How does a small protein grip a surface where acidic side chains surround a few hydrophobic ones? Polar groups give up water when they are buried, so a binder must offer them new partners while also fitting the nonpolar patches. This is the problem at our site on deoxyribosyltransferase. All structures and binding effects described here come from computational prediction, not from laboratory measurement.

The target sequence: MGRNGLTIYLAGKMGGLSDSEMKQWRNLLKSELEKYSDMANYKTNVVSPCDYFNFNEQRYQSEQEIMKFDLSLVKNSDIVIVNTNGLSSSIGSIIEVYEAWKNDIPVIAYDENGDYKTIHPWLKCCITRADSCVIDICEYIKDFYMR

The starting minibinder, 64 residues long: MEELREEVRYFYFRMREAFGLPPPDYDALELASKEEMLAALEELASLRGARAKIEELQERVRAA

Modelled complex:
Amino acid sequence: MGRNGLTIYLAGKMGGLSDSEMKQWRNLLKSELEKYSDMANYKTNVVSPCDYFNFNEQRYQSEQEIMKFDLSLVKNSDIVIVNTNGLSSSIGSIIEVYEAWKNDIPVIAYDENGDYKTIHPWLKCCITRADSCVIDICEYIKDFYMR
Amino acid sequence: MEELREEVRYFYFRMREAFGLPPPDYDALELASKEEMLAALEELASLRGARAKIEELQERVRAA
């Protein structure tokens, strides 16, 4: 049932953010994507580092372990959504965006605060489309990928 | 103006749904004036997730 499922990786700054700042937009997108996929009879698997790492439980021994795990999830995704908030200062998110682009995985920028216009041109080259609200992102994904 | 009004009506309706707020009656949601459209957009401004879209729509409504 390959056409009935989508894996969507959520990339975005986590370092230096409160739990709320890193999770609220991810939870909002996950909820809305699930509503759209239910209406389209699709199974959507939303993948977020916030869901795999308990920051109060240190289960890794090096940053390489985290990086390799996250990049493996990116490479196995059908779509990456990247939040532009603080993206230029988030090296990890930038690496994930590049990894997706290199593997021909579409990257959709969630530009809720309008930062897309200020990111580096090379980073823009890795991004397929930018939309400023959850509704527009979910409608685009439904129209192009939940067929 | 009519196209912009419809865009603001749809956006307002869908954003309330996305945040789990009581759904407005879409057919009764007129937003017939600039003042009404701006008030609806200002109400949404307290919600996270669409600041750039809200500001863009506000600017277009004020300029119309």

The binder's first helix lies against target helices bearing Leu28, Glu32, Ile135 and Glu139. A binder loop and the beginning of its third helix meet the target around Glu112 and Asp136. Each design is made from, and compared with, the best one so far, called the baseline.

## Design 1

We begin with Phe19His + Ala50Ser. Phe19, in the first helix, rests on target Leu28, while loop residue Ala50 only grazes target Glu112, Ser132 and Cys133. The variant is predicted to gain affinity and becomes the baseline. His19 keeps the Leu28 contact and Ser50 remains lightly engaged, so the contacts do not explain the gain.

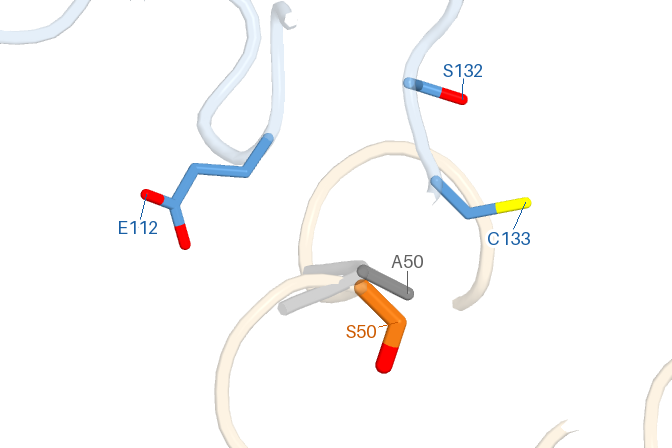
Ala50Ser near target Glu112, Ser132 and Cys133, with the old side chain gray, the new one orange and target residues blue. Throughout, dashed lines are the polar contacts of just the one model drawn; a bond that most other predictions lack is treated as absent in the text.

## Design 2

Arg14Trp + Ala18Lys alters the first helix. Arg14 forms salt bridges with target Glu32 and Glu139, hydrogen-bonds to Tyr36 and lies against Ile135; Ala18 touches target Glu32. The predicted verdict is strongly destabilizing for binding. No reliable bound arrangement emerges. Lost charge pairing at 14 or crowding at 18 could be responsible.

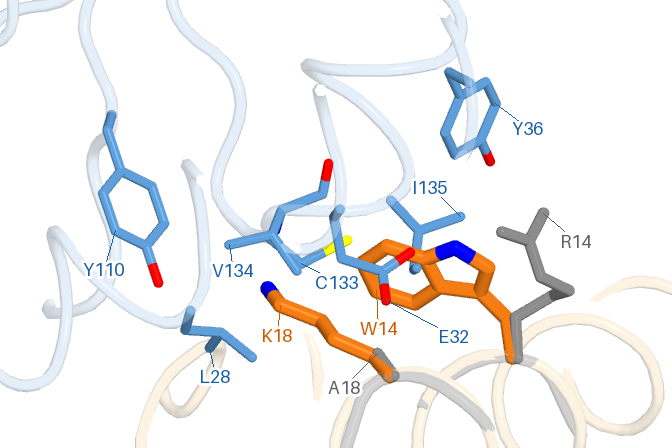
Arg14Trp + Ala18Lys overlaid on the baseline pose, near target Leu28, Glu32, Tyr36 and Ile135.

## Design 3

Consider Ala18Val + Arg48Ser. Ala18 meets target Glu32, and loop residue Arg48 leans on target Trp25 while pairing with Glu112. Under this variant, interaction with the target is expected to be disfavored.

Val18 reaches target Leu28, Glu32 and Ile135, binder Met15 also meets Ile135, and Ser48 hydrogen-bonds to target Gln24. However, the salt bridge disappears, as do the backbone hydrogen bonds from binder Gly49 to target Tyr110 and Glu112. A less securely anchored loop may outweigh the added packing.

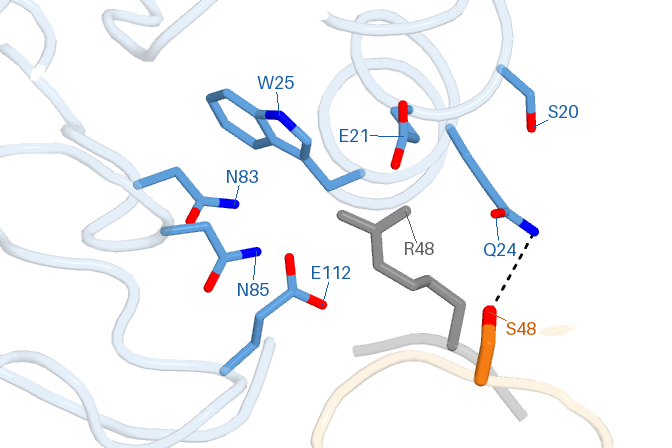
Arg48Ser with target Gln24, Trp25 and Glu112.

## Design 4

In Tyr10Phe + Arg14Met + Arg51Gln, the original Tyr10 hydrogen-bonds to target Glu139, Arg14 bridges target Glu32 and Glu139, and Arg51 bonds to target Asn113 and the Glu112 backbone. When it comes to these changes, predicted binding gets much worse, and the binder cannot be placed with confidence. Stripping the hydroxyl and charge that face Glu139 is a plausible cause.

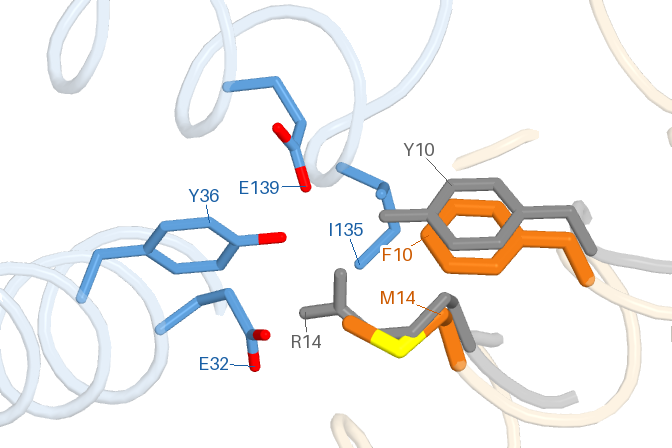
Arg14Met and Tyr10Phe beside target Glu32, Tyr36, Ile135 and Glu139.

## Design 5

Next is Ser46Gln + Arg48Pro + Lys53Arg. Ser46, in the second helix, has no lasting target contact. Arg48 engages target Trp25 and Glu112, and Lys53, in the third helix, touches target Cys133 and pairs with Asp136. With these changes, the modelled binder appears to bind far more tightly, and all three enter the baseline.

Gln46 stays unengaged, and Pro48 sits against target Gln24. Arg53 keeps lysine's partners, adds a salt bridge to target Asp131, and meets Ser132 through packing and a backbone hydrogen bond. Binder Met15 settles on target Ile135, and binder Glu17 gains a backbone hydrogen bond to target Lys35, although Ala18 eases off target Glu32. The bond to target Tyr110 passes from binder Gly49 to Ser50.

Arginine's broad guanidinium group can span neighboring carboxylates, and proline may stiffen the loop in a useful shape. This design alone cannot divide the credit.

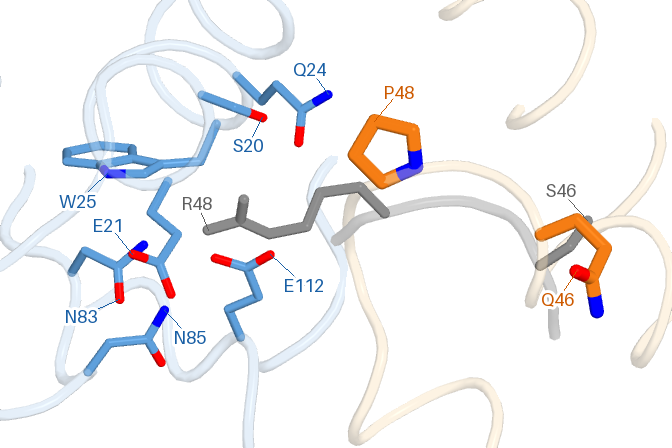
Arg48Pro and Ser46Gln, shown with target Gln24, Trp25 and Glu112.

## Design 6

Ala52Ile + Arg53Phe alters the third helix. Ala52 bonds backbone to backbone with target Glu112 and touches Asn113; Arg53 pairs with target Asp131 and Asp136. After these changes, the binder shows a large predicted loss in affinity, with no dependable pose. Phenylalanine cannot form salt bridges, and branched isoleucine may disturb the backbone pairing.

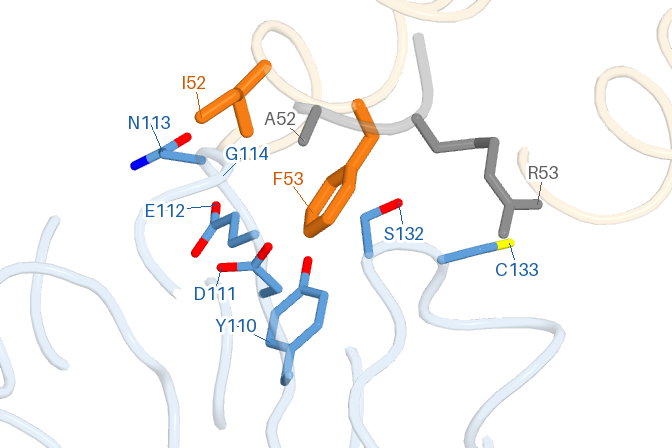
Ala52Ile + Arg53Phe overlaid on the baseline pose, near target Glu112, Asn113, Ser132 and Cys133.

## Design 7

Now take Ala18Thr + Ala52Arg + Arg53Gln. Ala18 skims the target helices, Ala52 holds the target's Glu112 backbone, and Arg53 spans the target aspartates. The variant is predicted to lose much of its affinity, and its placement is uncertain. An arginine at 52 apparently cannot stand in for one at 53, though Thr18 may also contribute.

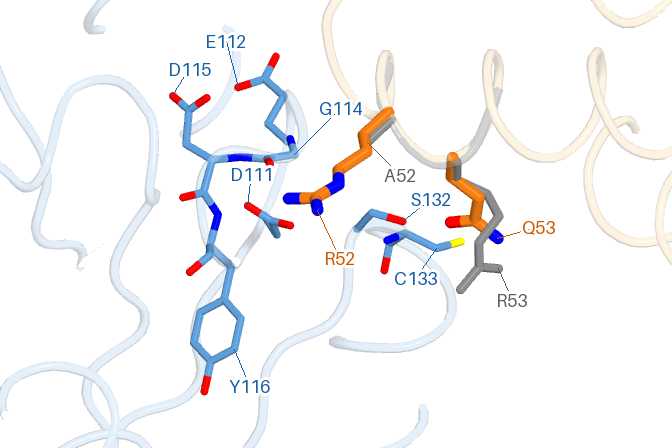
Arg53Gln and Ala52Arg superimposed on the baseline pose, near target Asp111, Glu112 and Ser132.

## Design 8

Arg14Phe + Ser50Gln involves both helix and loop. Arg14 pairs with target Glu32 and Glu139. Ser50 hydrogen-bonds through its backbone to target Tyr110 and through its hydroxyl to the target's Val134 backbone. The computed verdict is strongly destabilizing for binding, with no trustworthy complex. Phenylalanine offers the glutamates no charge, and glutamine may be too long to replace serine.

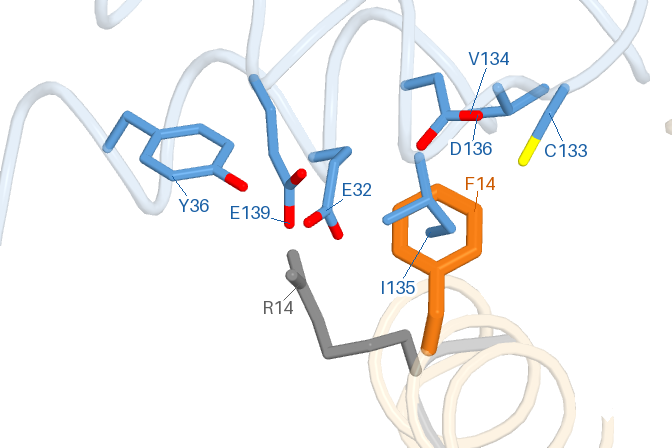
Arg14Phe overlaid on the baseline pose, among target Glu32, Tyr36, Ile135 and Glu139.

## Design 9

His19Trp + Arg53Lys replaces the histidine on target Leu28 and the arginine between target Asp131 and Asp136. Under this variant, the interaction is predicted to be disfavored.

Trp19 touches target Gln24 as well as Leu28, and Ala18 regains target Glu32. Lys53 retains target Asp136 and Cys133 but gives up Asp131 and Ser132. Binder Ser50 loses its hydrogen bonds, with Gly49 taking over target Tyr110. This partly reverses design 5, suggesting that arginine's shape matters at 53 in addition to its charge.

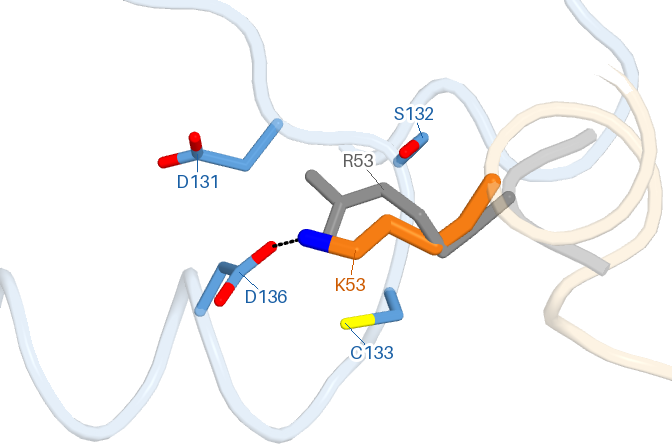
Arg53Lys with target Asp131, Ser132, Cys133 and Asp136.

## Design 10

His19Asn + Arg53Leu revisits the same contacts, with target Leu28 and the aspartate pair. Here, predicted binding gets much worse, and no clear pose forms. Leucine would leave the aspartates without a positive partner, while asparagine may cover Leu28 poorly.

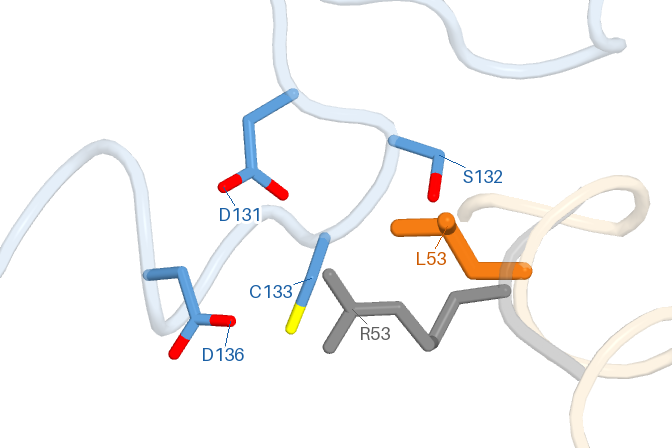
Arg53Leu placed on the baseline pose, beside target Asp131, Ser132, Cys133 and Asp136.

## Design 11

The changes are Tyr10Asn + Phe11Tyr + Arg53Tyr. Tyr10 bonds to target Glu139, Phe11 rests on target Cys133, and Arg53 pairs with the target aspartates. With this set, the modelled binder appears to bind far less tightly. Its position is unresolved, but asparagine may fall short of Glu139, and Tyr53 lacks arginine's charge.

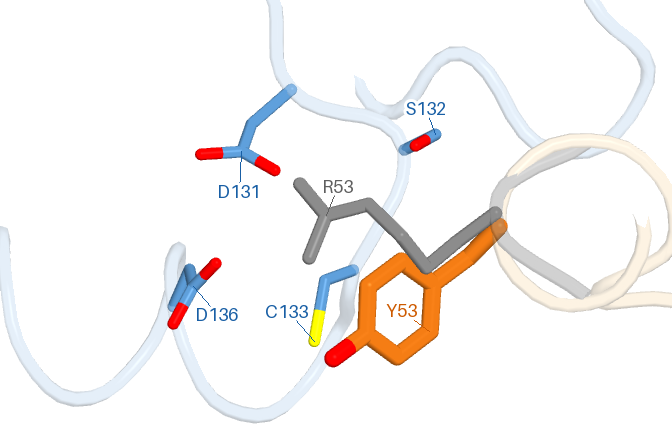
Arg53Tyr beside target Asp131, Ser132, Cys133 and Asp136.

## Design 12

Consider Gly49Leu + Ser50His + Arg53Gln. Gly49 brushes target Leu28, Tyr110 and Glu112, Ser50 links target Tyr110 and Val134, and Arg53 holds the target aspartates. After these changes, computed affinity falls far below the baseline, and no convincing pose remains. Larger side chains may distort the loop, compounding the lost charge.

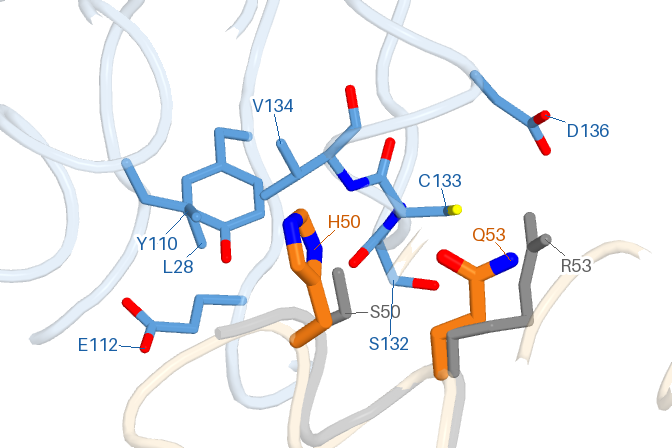
Arg53Gln and Ser50His overlaid on the baseline pose, near target Tyr110, Ser132, Val134 and Asp136.

## Design 13

Glu30Arg + Ser50Ala changes a loop glutamate with no persistent target contact and the serine bonded to target Tyr110 and Val134. The variant is predicted to lose a great deal of affinity.

Ala50 makes only glancing contact, binder Gly49 picks up target Tyr110, and Arg53 loses its hold on target Ser132. The serine hydroxyl probably positions the loop and the helix after it, although a longer-range effect of reversing the charge at 30 cannot be excluded.

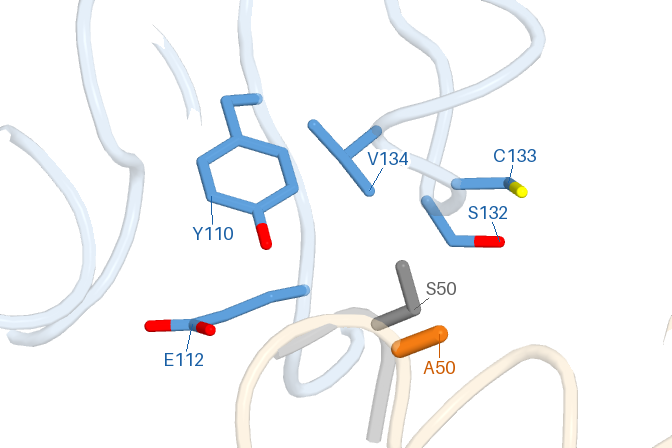
Ser50Ala with target Tyr110, Glu112, Ser132 and Val134.

## Design 14

In Ala18Ile + Pro48Ser + Ser50Arg, the original Ala18 lies lightly against the target helices, Pro48 touches target Gln24, and Ser50 bonds to target Tyr110 and Val134. The predicted verdict is heavily destabilizing for binding. Without a reliable pose, we can only suspect crowding at 18 and 50, or a floppier loop.

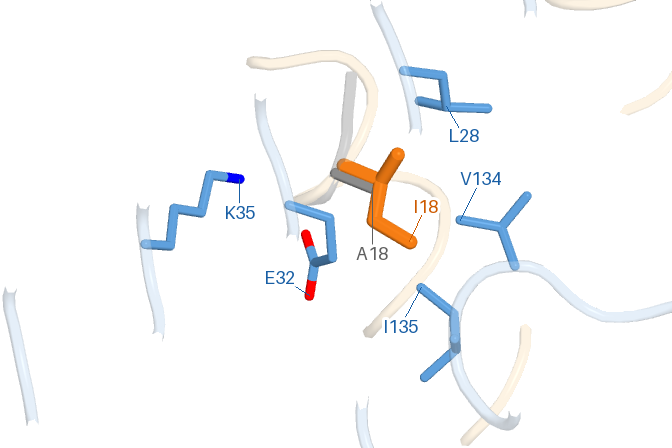
Ala18Ile superimposed on the baseline pose, near target Leu28, Glu32, Lys35 and Ile135.

## Design 15

Next is Arg14Lys + Gln58Arg. Arg14 engages target Glu32, Glu139, Tyr36 and Ile135, whereas Gln58, in the third helix, has no regular target partner. Under this variant, interaction with the target is predicted to be favored, and it becomes the baseline.

Lys14 keeps only the packing against Ile135, Arg58 makes no lasting contact, and binder Arg51 loses a hydrogen bond to target Asn113. These contacts do not explain the gain. Retaining positive charge at 14 and adding more at 58 may suit the acidic surface even without fixed salt bridges.

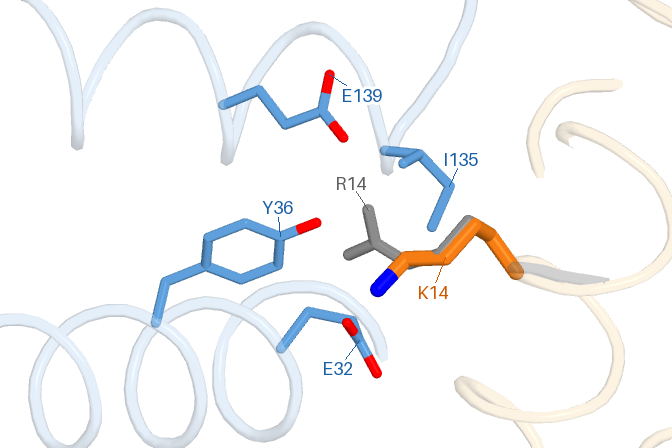
Arg14Lys with target Glu32, Tyr36, Ile135 and Glu139.

## Design 16

Now take Ala18Ser + Arg51Tyr + Glu56Thr. Ala18 grazes the target helices, Arg51 pairs backbones with target Glu112, and Glu56 just reaches target Ser132. When it comes to this combination, predicted binding gets much worse, leaving no dependable pose. Tyrosine could in principle keep the backbone bond, so the known contacts offer no clear cause.

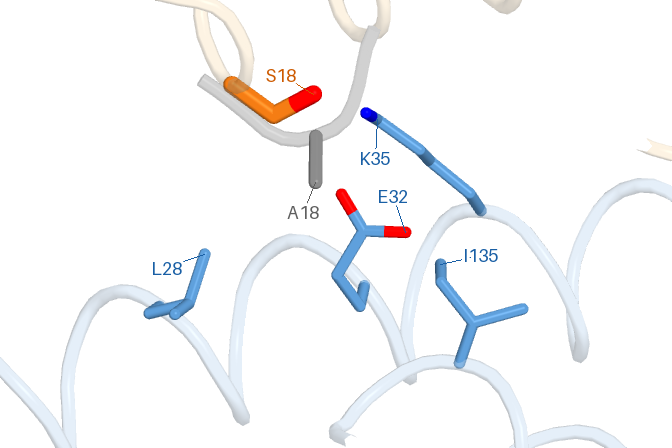
Ala18Ser near target Leu28, Glu32, Lys35 and Ile135.

## Design 17

Arg51Tyr + Ala52Gln + Arg53Lys rewrites the start of the third helix, which binds the target's Glu112 backbone and its Asp131 and Asp136. With these changes, the modelled binder appears to bind far less tightly, and its placement is doubtful. Lysine may miss Asp131, as in design 9, while its new neighbors may upset the backbone pairing.

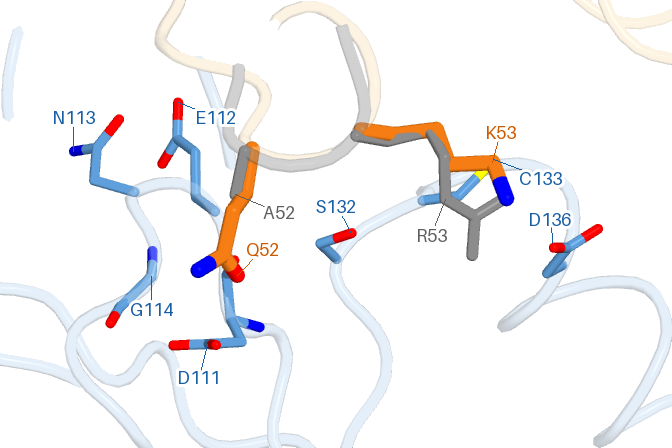
Arg53Lys and Ala52Gln overlaid on the baseline pose, near target Glu112, Asn113, Ser132 and Asp136.

## Design 18

Ala18Lys + Pro48Phe replaces the alanine skimming target Glu32 and Lys35 and the proline against target Gln24. After these changes, the binder shows a large predicted loss in affinity, with no well-defined complex. Lysine may not fit at 18, and phenylalanine removes proline's restraint on the loop.

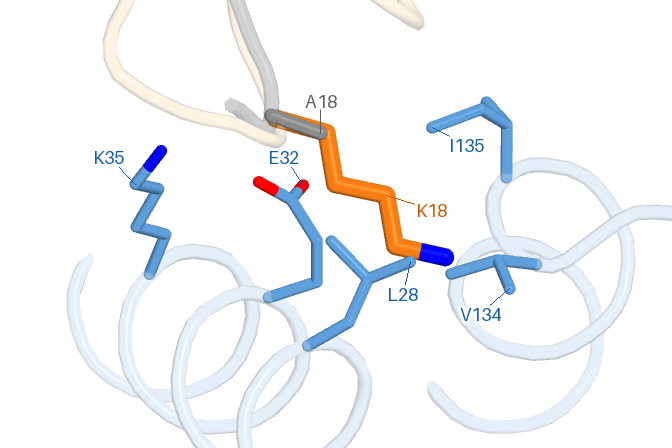
Ala18Lys placed on the baseline pose, among target Leu28, Glu32, Lys35 and Ile135.

## Design 19

Consider Ala18Leu + Arg51Gly + Arg53Met. Ala18 borders the target helices, Arg51 bonds to the target's Glu112 backbone, and Arg53 bridges the target aspartates. The variant is expected to lose much of its affinity, and no credible pose emerges. Methionine is long but uncharged, glycine may loosen the helix, and leucine may crowd the interface.

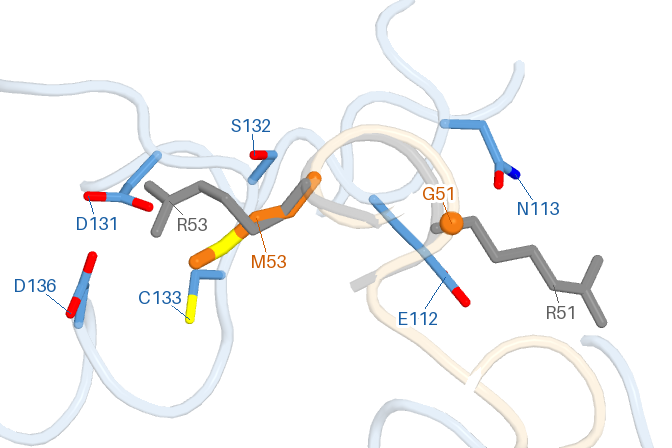
Arg53Met and Arg51Gly overlaid on the baseline pose, near target Glu112, Asn113, Asp131 and Asp136.

## What the target wants

The best design overall is design 15, predicted to bind far better than the start and with a confidently modelled interface. It carries Arg14Lys + Phe19His + Ser46Gln + Arg48Pro + Ala50Ser + Lys53Arg + Gln58Arg.

Its sequence: MEELREEVRYFYFKMREAHGLPPPDYDALELASKEEMLAALEELAQLPGSRARIEELRERVRAA

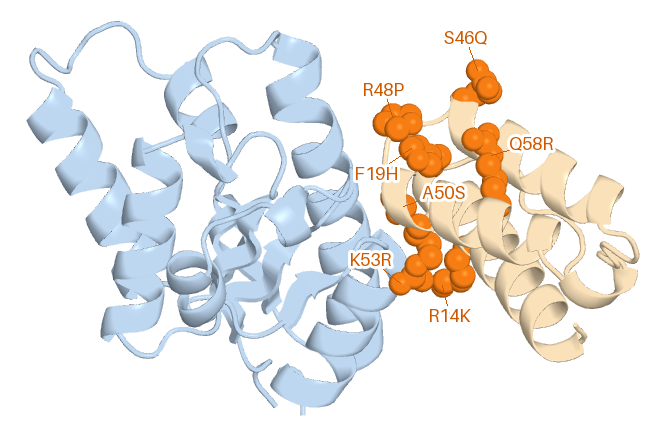
The final complex, with the target pale blue, the binder pale orange and side chains that differ from the start as orange spheres.

The predictions favor a compact loop leading into a well-anchored third helix. Pro48 rests on target Gln24, and Ser50 supplies hydrogen bonds to target Tyr110 and Val134. The backbones of Arg51 and Ala52 pair with target Glu112, and Arg53 spans target Asp131 and Asp136, where lysine reaches only the latter.

Along the first helix, they favor Tyr10 bonding to target Glu139, Phe11 against target Cys133, and His19 on target Leu28. A positively charged residue at 14 joins Met15 in covering target Ile135, and the Glu17 backbone bonds to target Lys35.

They argue against uncharged residues at 14 or 53, replacing Ser50, and enlarging Ala18 or Ala52. Because every design combines changes, these are recurring patterns rather than isolated effects. Together they suggest that predicted affinity depends on positive charge facing the acidic side chains and on small residues where the two proteins approach closely.